# Editing a minibinder against a Lacticaseibacillus helix-turn-helix protein

Target, an HTH cro/C1-type domain-containing protein from Lacticaseibacillus (possibly one domain of it): MARVNAERLADLRHEQPKTRQVDIAKMLGIGTSTYSMYEQGLREPDDETKIKIAQYFHVSVDYLVGNSDLRTPHPTRSIDTELTALRHQLRDTSAKPMYHGQELTAPVRKSLAALLDGVVSAADALTENDD

Starting 87-residue minibinder: MENLSPAEREELFLKVVDKFQNSEDKEGYDEVADDFLNLLIQLIYLSGADDAQMDELDDADDKYYDEGMADEEFLNAFYEIFKKLIQ

Folding the sequences together gives this model.
């Protein structure tokens, strides 16, 4: 697991203006001096402690160690499920899908649904293996 | 830190102690006081404190925040460890 980005860690705590280093240290079950050294880059937390820190600040470990600029990991998505749900929303005459604050008209919804059908067909073809 | 003589390190330490003692919001959350404590911890660690000495700092820190130790008593605990390191 990569090293904690000490500057990023300190920034996360400073975003919580009522949170002292001692408060975080007590939550982690470590000494305040040890936590202070994590924020200064003078000591590296173990992997369990990295996970606890990330959980406390509601960020990913990858963000905490500087491997990602995304604070939370992008969840694994079932793209086929999401495309199916959107296609149904566009076809549902009782739905009122909005785009930039405007309701999509029926002709526009029909055209977008057709385009998404093509996208799904392309995705199926591009992911199709011999098996 | 490595460019400072022991006397220069002690002068810096005592200056940071004075800044902490004169901080208006030692228990506030946007405060400069945590920055001064970080500098004291850094001076002690980089002066060669071992794990047992860092545990002594943590014990003093716990007493200060949990038991209402006086500022002077708290800072003196840090200073006593620091003095041993710069001898």
């Amino acid at each position: 697991m990569a090293r904690v980005n000490a500057e990023r860690l300190a920034d996360l705590r400073h975003e919580q203006p009522k949170t002292r280093q001692v408060d975080i240290a007590k939550m982690l079950g470590i000494g305040t001096s040890t936590y202070s050294m994590y924020e200064q880059g003078l000591r590296e937390p173990d992997d369990e402690t990295k996970i606890k820190i990330a959980q406390y600040f509601h960020v990913s470990v990858d963000y905490l160690v500087g491997n990602s600029d995304l604070r939370t990991p992008h969840p694994t998505r079932s793209i086929d499920t999401e495309l199916t749900a959107l296609r149904h929303q566009l076809r549902d005459t009782s739905a009122k899908p909005m785009y930039h604050g405007q309701e999509l008209t029926a002709p526009v919804r029909k055209s977008l649904a057709a385009l998404l059908d093509g996208v799904v067909s392309a995705a199926d073809a591009l992911t199709e293996n011999d098996d | 830190m490595e460019n400072l003589s022991p006397a220069e390190r002690e002068e810096l330490f005592l200056k940071v102690v004075d800044k902490f003692q004169n901080s208006e919001d030692k228990e506030g959350y946007d405060e400069v006081a945590d920055d001064f404590l970080n500098l004291l911890i850094q001076l002690i660690y980089l002066s060669g404190a071992d794990d047992a000495q860092m545990d002594e700092l943590d014990d003093a820190d716990d007493k200060y925040y949990d038991e209402g130790m006086a500022d002077e008593e708290f800072l003196n605990a840090f200073y006593e460890i620091f003095k041993k390191l710069i001898q």

The site spanned target helices and loops from Arg13 to Arg43, mixing charged, polar and nonpolar side chains. All structures and binding effects here were model predictions, not experimental findings.

Each round edited the best design so far, called the reference, and was compared with it. The starting design, the first reference, could not be placed reliably on the target.

## Round 1: V17A and D61E

Binder Val17 (helix 1) and Asp61 (helix 3) had no assignable contacts. Shortening one and lengthening the other was predicted to be damaging. The complex remained uncertain, leaving no structural explanation.

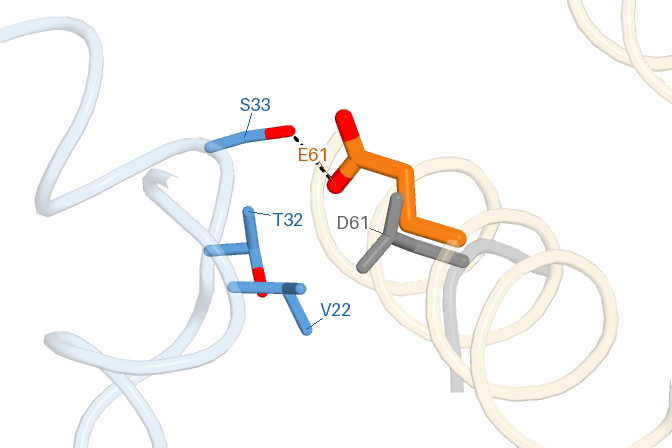
D61E with target Val22, Thr32 and Ser33; close-ups show old side chains in gray, new ones in orange and target residues in blue. Each close-up shows one of several predicted models, with close polar atoms joined by dashes; the text goes by what most predictions agree on, which may be fewer bonds.

## Round 2: I41P and Y65F

Neither binder Ile41 (helix 2) nor Tyr65 (helix 3) had known partners. The pair was expected to hurt, and the pose stayed unresolved. Proline may have disrupted helix 2, though its effect was not isolated.

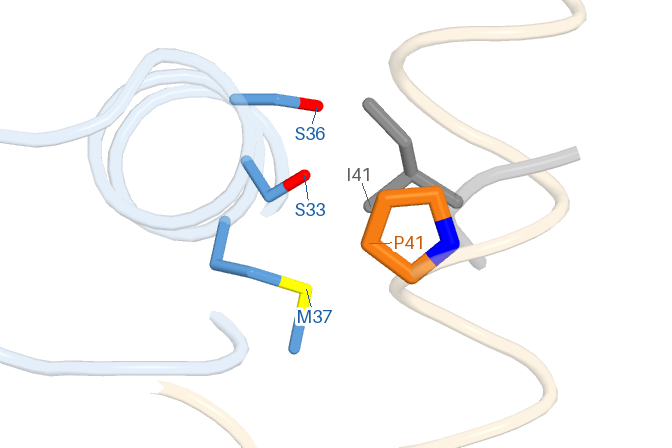
I41P with target Ser33, Ser36 and Met37.

## Round 3: I41A

Binder Ile41, still without defined contacts, was trimmed to alanine. The variant was predicted to bind more weakly, again without a dependable pose. Since alanine suits helices, lost nonpolar bulk was a plausible cause.

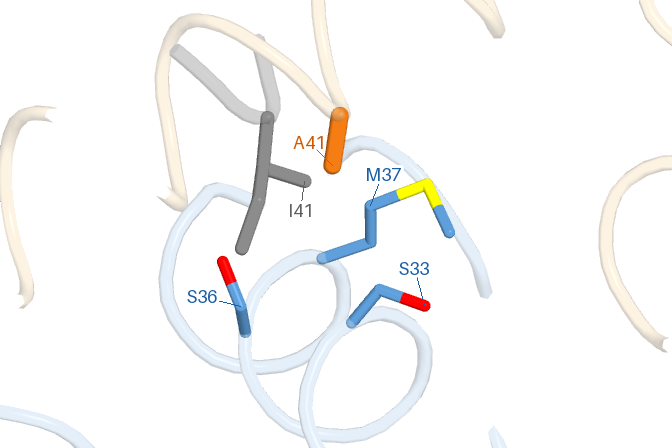
I41A with target Ser33, Ser36 and Met37.

## Round 4: N38T

Binder Asn38 (helix 2), its partners unknown, became another small polar residue. This was predicted to be tolerated, but the binder still found no clear position, and the start remained the reference.

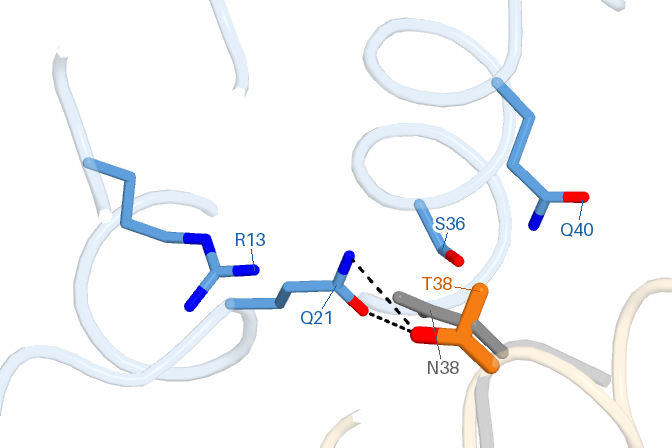
N38T with target Arg13, Gln21, Ser36 and Gln40.

## Round 5: Y29Q and D58R

These edits removed a loop aromatic and reversed a helix 3 charge, both at binder positions without established contacts. The result was computed to be unfavorable, with a pose too uncertain to show why.

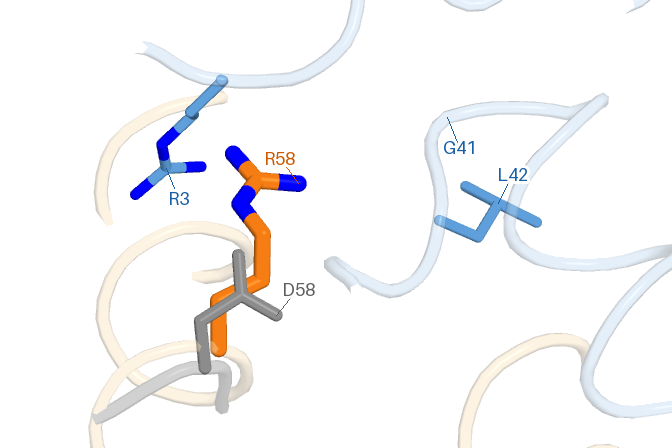
D58R with target Arg3, Gly41 and Leu42, the old binder overlaid on the new pose.

## Round 6: L37H, N38Q and M54F

Binder Leu37 and Asn38 (helix 2) and Met54 (helix 3) likewise lacked defined partners. The triple variant was predicted to bind far more tightly and became the reference.

A credible interface emerged. Binder His37 lay against target Thr32 and hydrogen-bonded to Ser33, binder Gln38 met target Gln21 and Gln40, and binder Phe54 rested on target Met37. Polar groups facing polar ones, plus a ring against methionine, probably settled the pose, although no single edit could be credited.

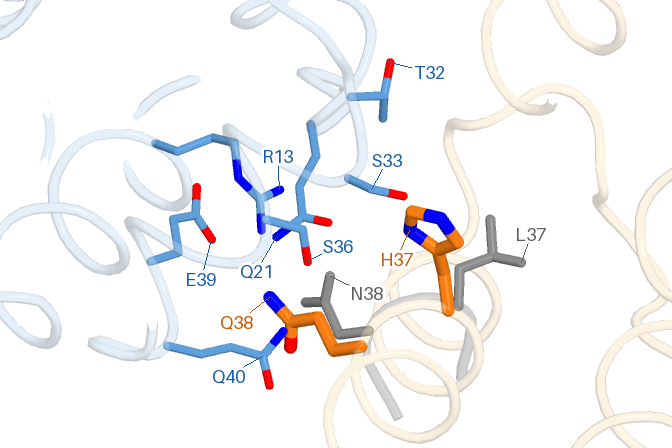
N38Q and L37H with target Gln21, Thr32, Ser33 and Gln40 among the surrounding residues.

## Round 7: D66E

Binder Asp66 (helix 3) formed a salt bridge with target Lys26. Lengthening it was computed to be neutral, so the reference stood. Glutamate kept the bridge and added packing against the lysine, suggesting that either acid could reach this flexible partner.

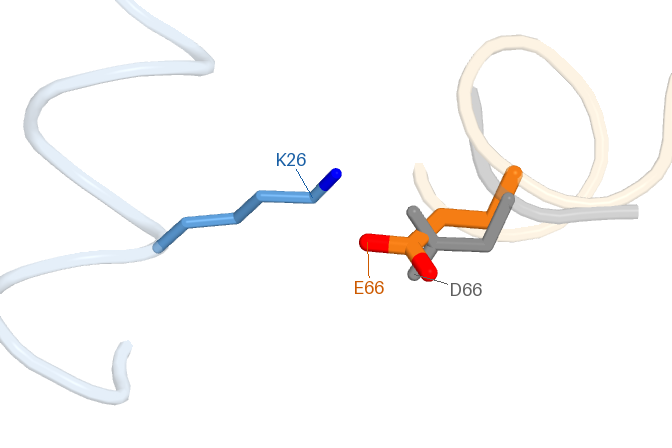
D66E with target Lys26.

## Round 8: E31T and F78Q

Binder Glu31, in a loop, grazed target His14, while binder Phe78 (helix 4) brushed target Ser33. The edits were predicted to be severely damaging, and the pose became unreliable. Such faint contacts hardly explained this; glutamine may have weakened the binder's own core.

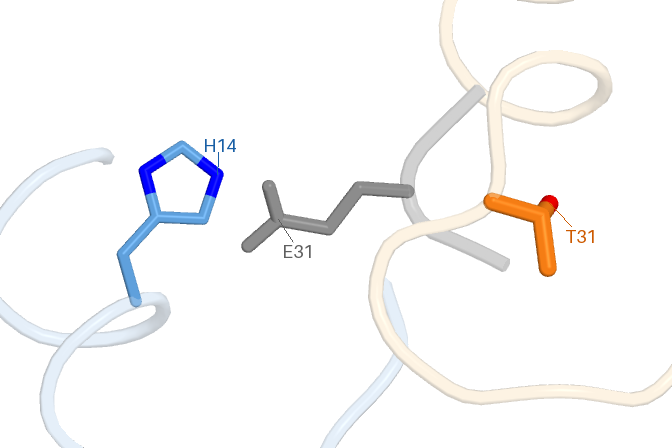
E31T with target His14.

## Round 9: D61P

Binder Asp61 sat against target Thr32 and hydrogen-bonded to the backbone and side chain of Ser33. Proline was expected to hurt greatly. No dependable pose survived, probably because proline both removed the hydrogen-bonding carboxylate and strained helix 3.

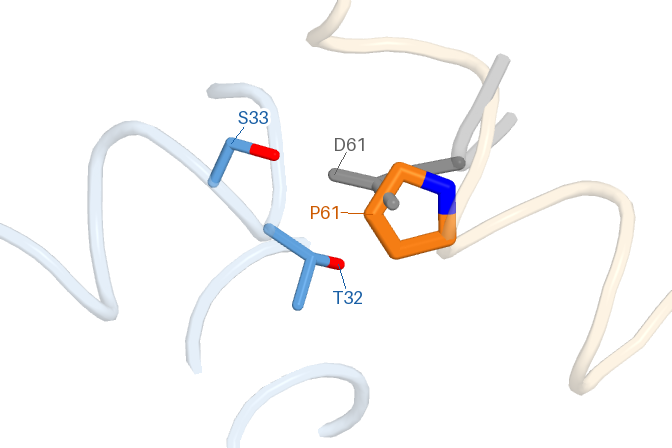
D61P with target Thr32 and Ser33.

## Round 10: Q38K, D61S and F78A

Binder Gln38 touched target Gln21 and Gln40, while binder Asp61 held target Thr32 and Ser33, which binder Phe78 just reached. The combination was computed to be highly unfavorable.

Binder Lys38 gained a salt bridge to target Glu39 but approached the like-charged Arg13. Binder Ser61 and Ala78 made no lasting target contact. Repulsion and lost hydrogen bonds may both have contributed.

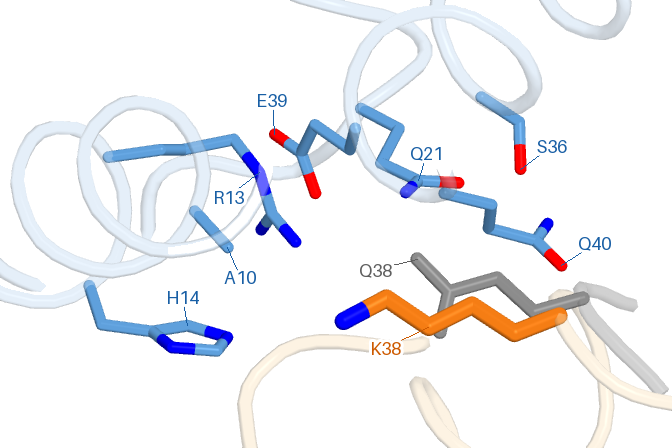
Q38K with target Arg13, Gln21, Glu39 and Gln40 among its neighbors.

## Round 11: G28F and H37L

Binder Gly28, in a loop, skimmed target Arg20, and binder His37 engaged target Thr32 and Ser33. The variant was predicted to bind more weakly.

Neither new side chain stayed in contact, and binder Asp58 lost its bonds to the target backbone at Ser33 and Thr34. Leucine could not replace histidine's hydrogen bond, but phenylalanine might also have distorted the loop.

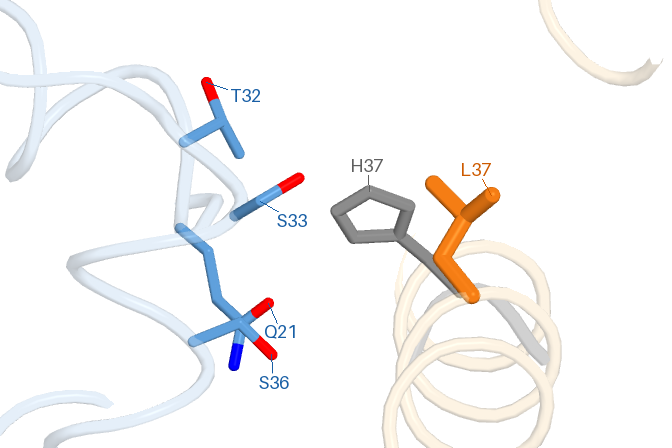
H37L with target Gln21, Thr32, Ser33 and Ser36.

## Round 12: I41N

Binder Ile41 nestled against target Ser33 and Met37. Asparagine was predicted to be very damaging. It retained both contacts and added a hydrogen bond to Ser33, yet binder His37 left target Thr32. The new bond presumably did not repay the cost of enclosing a polar amide.

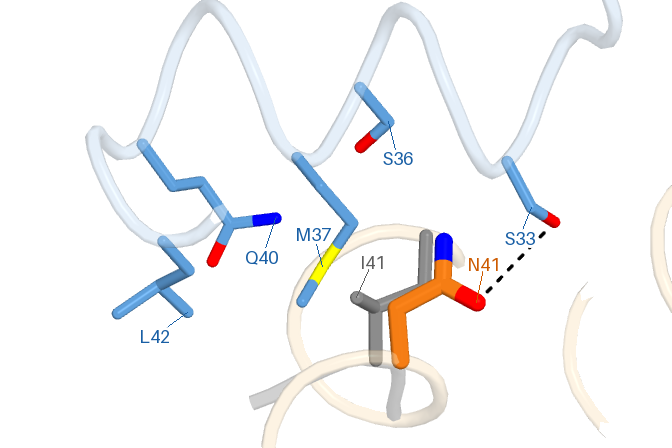
I41N with target Ser33, Ser36, Met37, Gln40 and Leu42.

## Round 13: Q42D, D61S and D66E

Binder Gln42 (helix 2) hydrogen-bonded to target Gln40, binder Asp61 to target Ser33, and binder Asp66 paired with target Lys26. Together the edits were expected to hurt badly.

Binder Asp42 met target Leu42 instead, Glu66 kept its bridge, and Ser61 again lost contact. Since D66E alone had been neutral, suspicion fell on the other two edits.

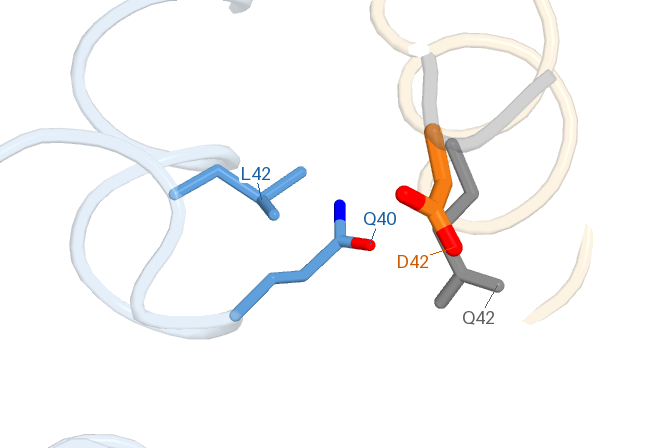
Q42D with target Gln40 and Leu42.

## Round 14: F78L

Binder Phe78 made only glancing contact with target Ser33. With leucine, the design was predicted to bind far more weakly. Leu78 did not hold the target, and binder His37 and Asp34 also lost contacts. The ring probably supported the binding helices from within, consistent with the losses accompanying glutamine and alanine here.

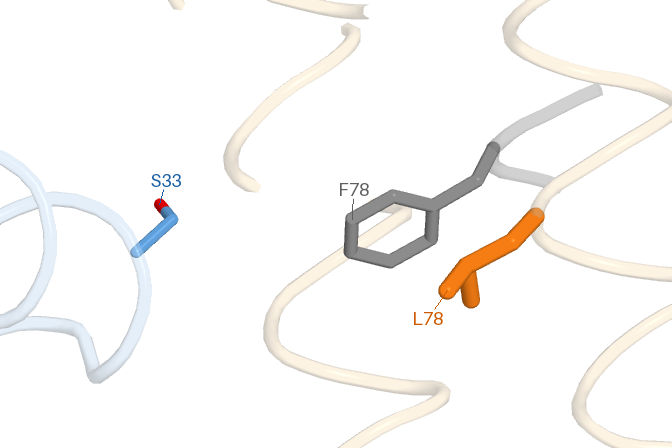
F78L with target Ser33.

## Round 15: E31H and Q42R

Binder Glu31 scarcely reached target His14, and binder Gln42 bonded to target Gln40. The pair was predicted to be advantageous and was carried forward.

Binder His31 packed against target His14 and Pro17 and hydrogen-bonded to the backbone at Gln16 and Thr19. Binder Arg42 lay along target Leu42. These gains apparently outweighed binder His37 releasing target Thr32 and Ser33, though the edits' shares were unknown.

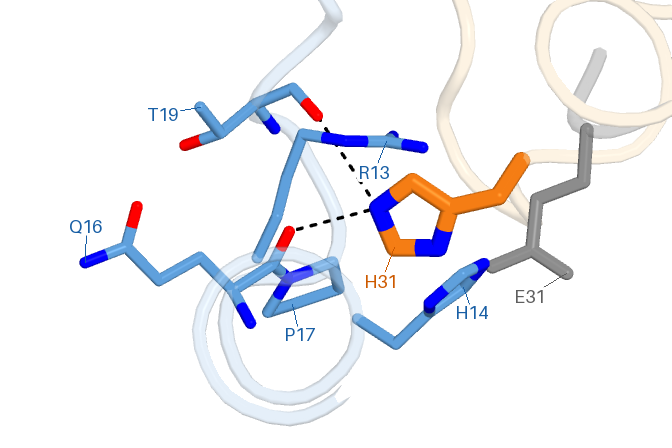
E31H with target Arg13, His14, Gln16, Pro17 and Thr19.

## Round 16: R42L

Binder Arg42 leaned on target Leu42. Leucine was predicted to be tolerated, with no gain, so arginine stayed. The contact persisted, suggesting that arginine's hydrocarbon stem mattered more than its charge.

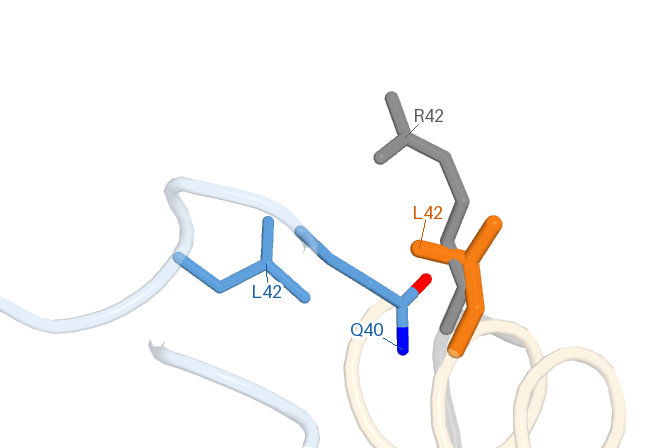
R42L with target Gln40 and Leu42.

## Round 17: I41V

In this reference, binder Ile41 touched target Ser33 and Ser36. Valine was expected to help, and the variant became the reference.

Val41 kept only Ser33, but binder His37 returned to target Thr32 and Ser33, and binder Asp58 regained the target's Thr34 backbone, while some hydrogen bonds elsewhere lapsed. Valine may have allowed closer seating while preserving the nonpolar bulk that alanine and asparagine lacked.

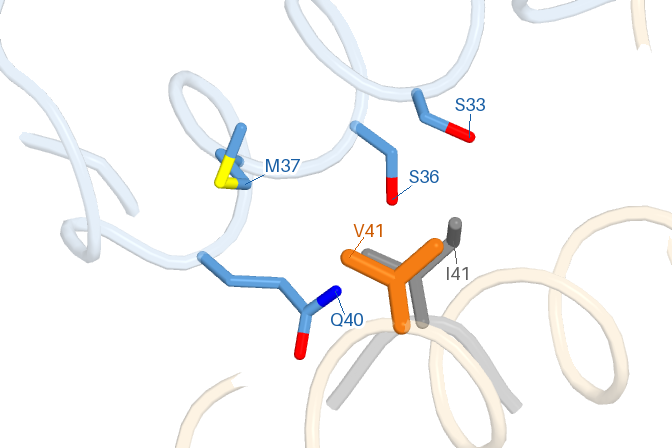
I41V with target Ser33, Ser36, Met37 and Gln40.

## Round 18: H31D, D34M and D61L

Binder His31 rested on target His14. Binder Asp34 (helix 2) bridged to target Arg13 and touched Arg20 and Gln21, while binder Asp61 bonded to target Ser33. Replacing all three was computed to be strongly unfavorable.

Binder Asp31 and Met34 disengaged, and Leu61 kept only target Thr32. Nonpolar residues at 34 and 61 could not reproduce the carboxylates' bonds, a likely part of the loss.

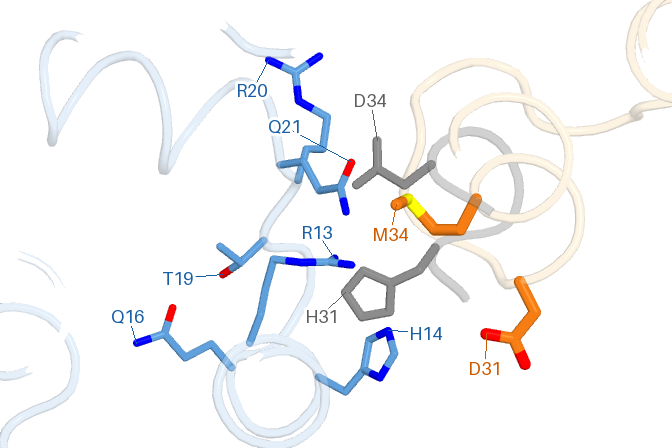
D34M and H31D with target Arg13, His14, Gln16, Thr19, Arg20 and Gln21.

## The best design

The round 17 design, carrying E31H, L37H, N38Q, I41V, Q42R and M54F, had a confidently modelled interface and was predicted to bind far more tightly than the start.

Its sequence: MENLSPAEREELFLKVVDKFQNSEDKEGYDHVADDFHQLLVRLIYLSGADDAQFDELDDADDKYYDEGMADEEFLNAFYEIFKKLIQ

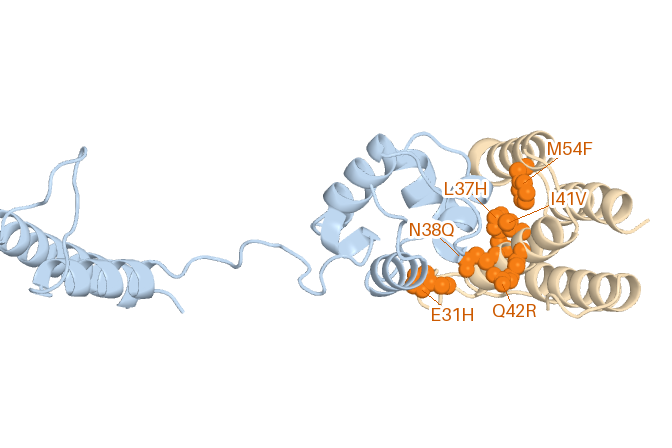
The final complex, with the target pale blue, the binder pale orange and side chains differing from the start as orange spheres.

## What this target wants

The predictions favored binder helices 2 and 3 presenting polar groups to the target's Gly31–Thr34 stretch: hydrogen-bonding aspartates at 58 and 61, with histidine at 37. Nearby, binder Gln38 bonded to target Gln21, Glu39 and Gln40. Binder acids at 34, 51 and 66 paired with target Arg13, Arg43 and Lys26, respectively, and either acid served at 66.

Packing completed the modelled interface. Binder His31 met target His14, Phe54 met target Met37, and Tyr65 met target Val22. Binder Tyr45 and an arginine or leucine at 42 covered target Leu42. Position 41 favored a compact, branched nonpolar side chain, valine above isoleucine.

The predictions argued against helical prolines, alanine or asparagine at 41, and replacing binder Phe78, however small its target contact. Every variant lacking binder Asp61 also fared worse, although only proline was tested alone. Lysine at 38 and methionine at 34 were suspect, but appeared only alongside other edits.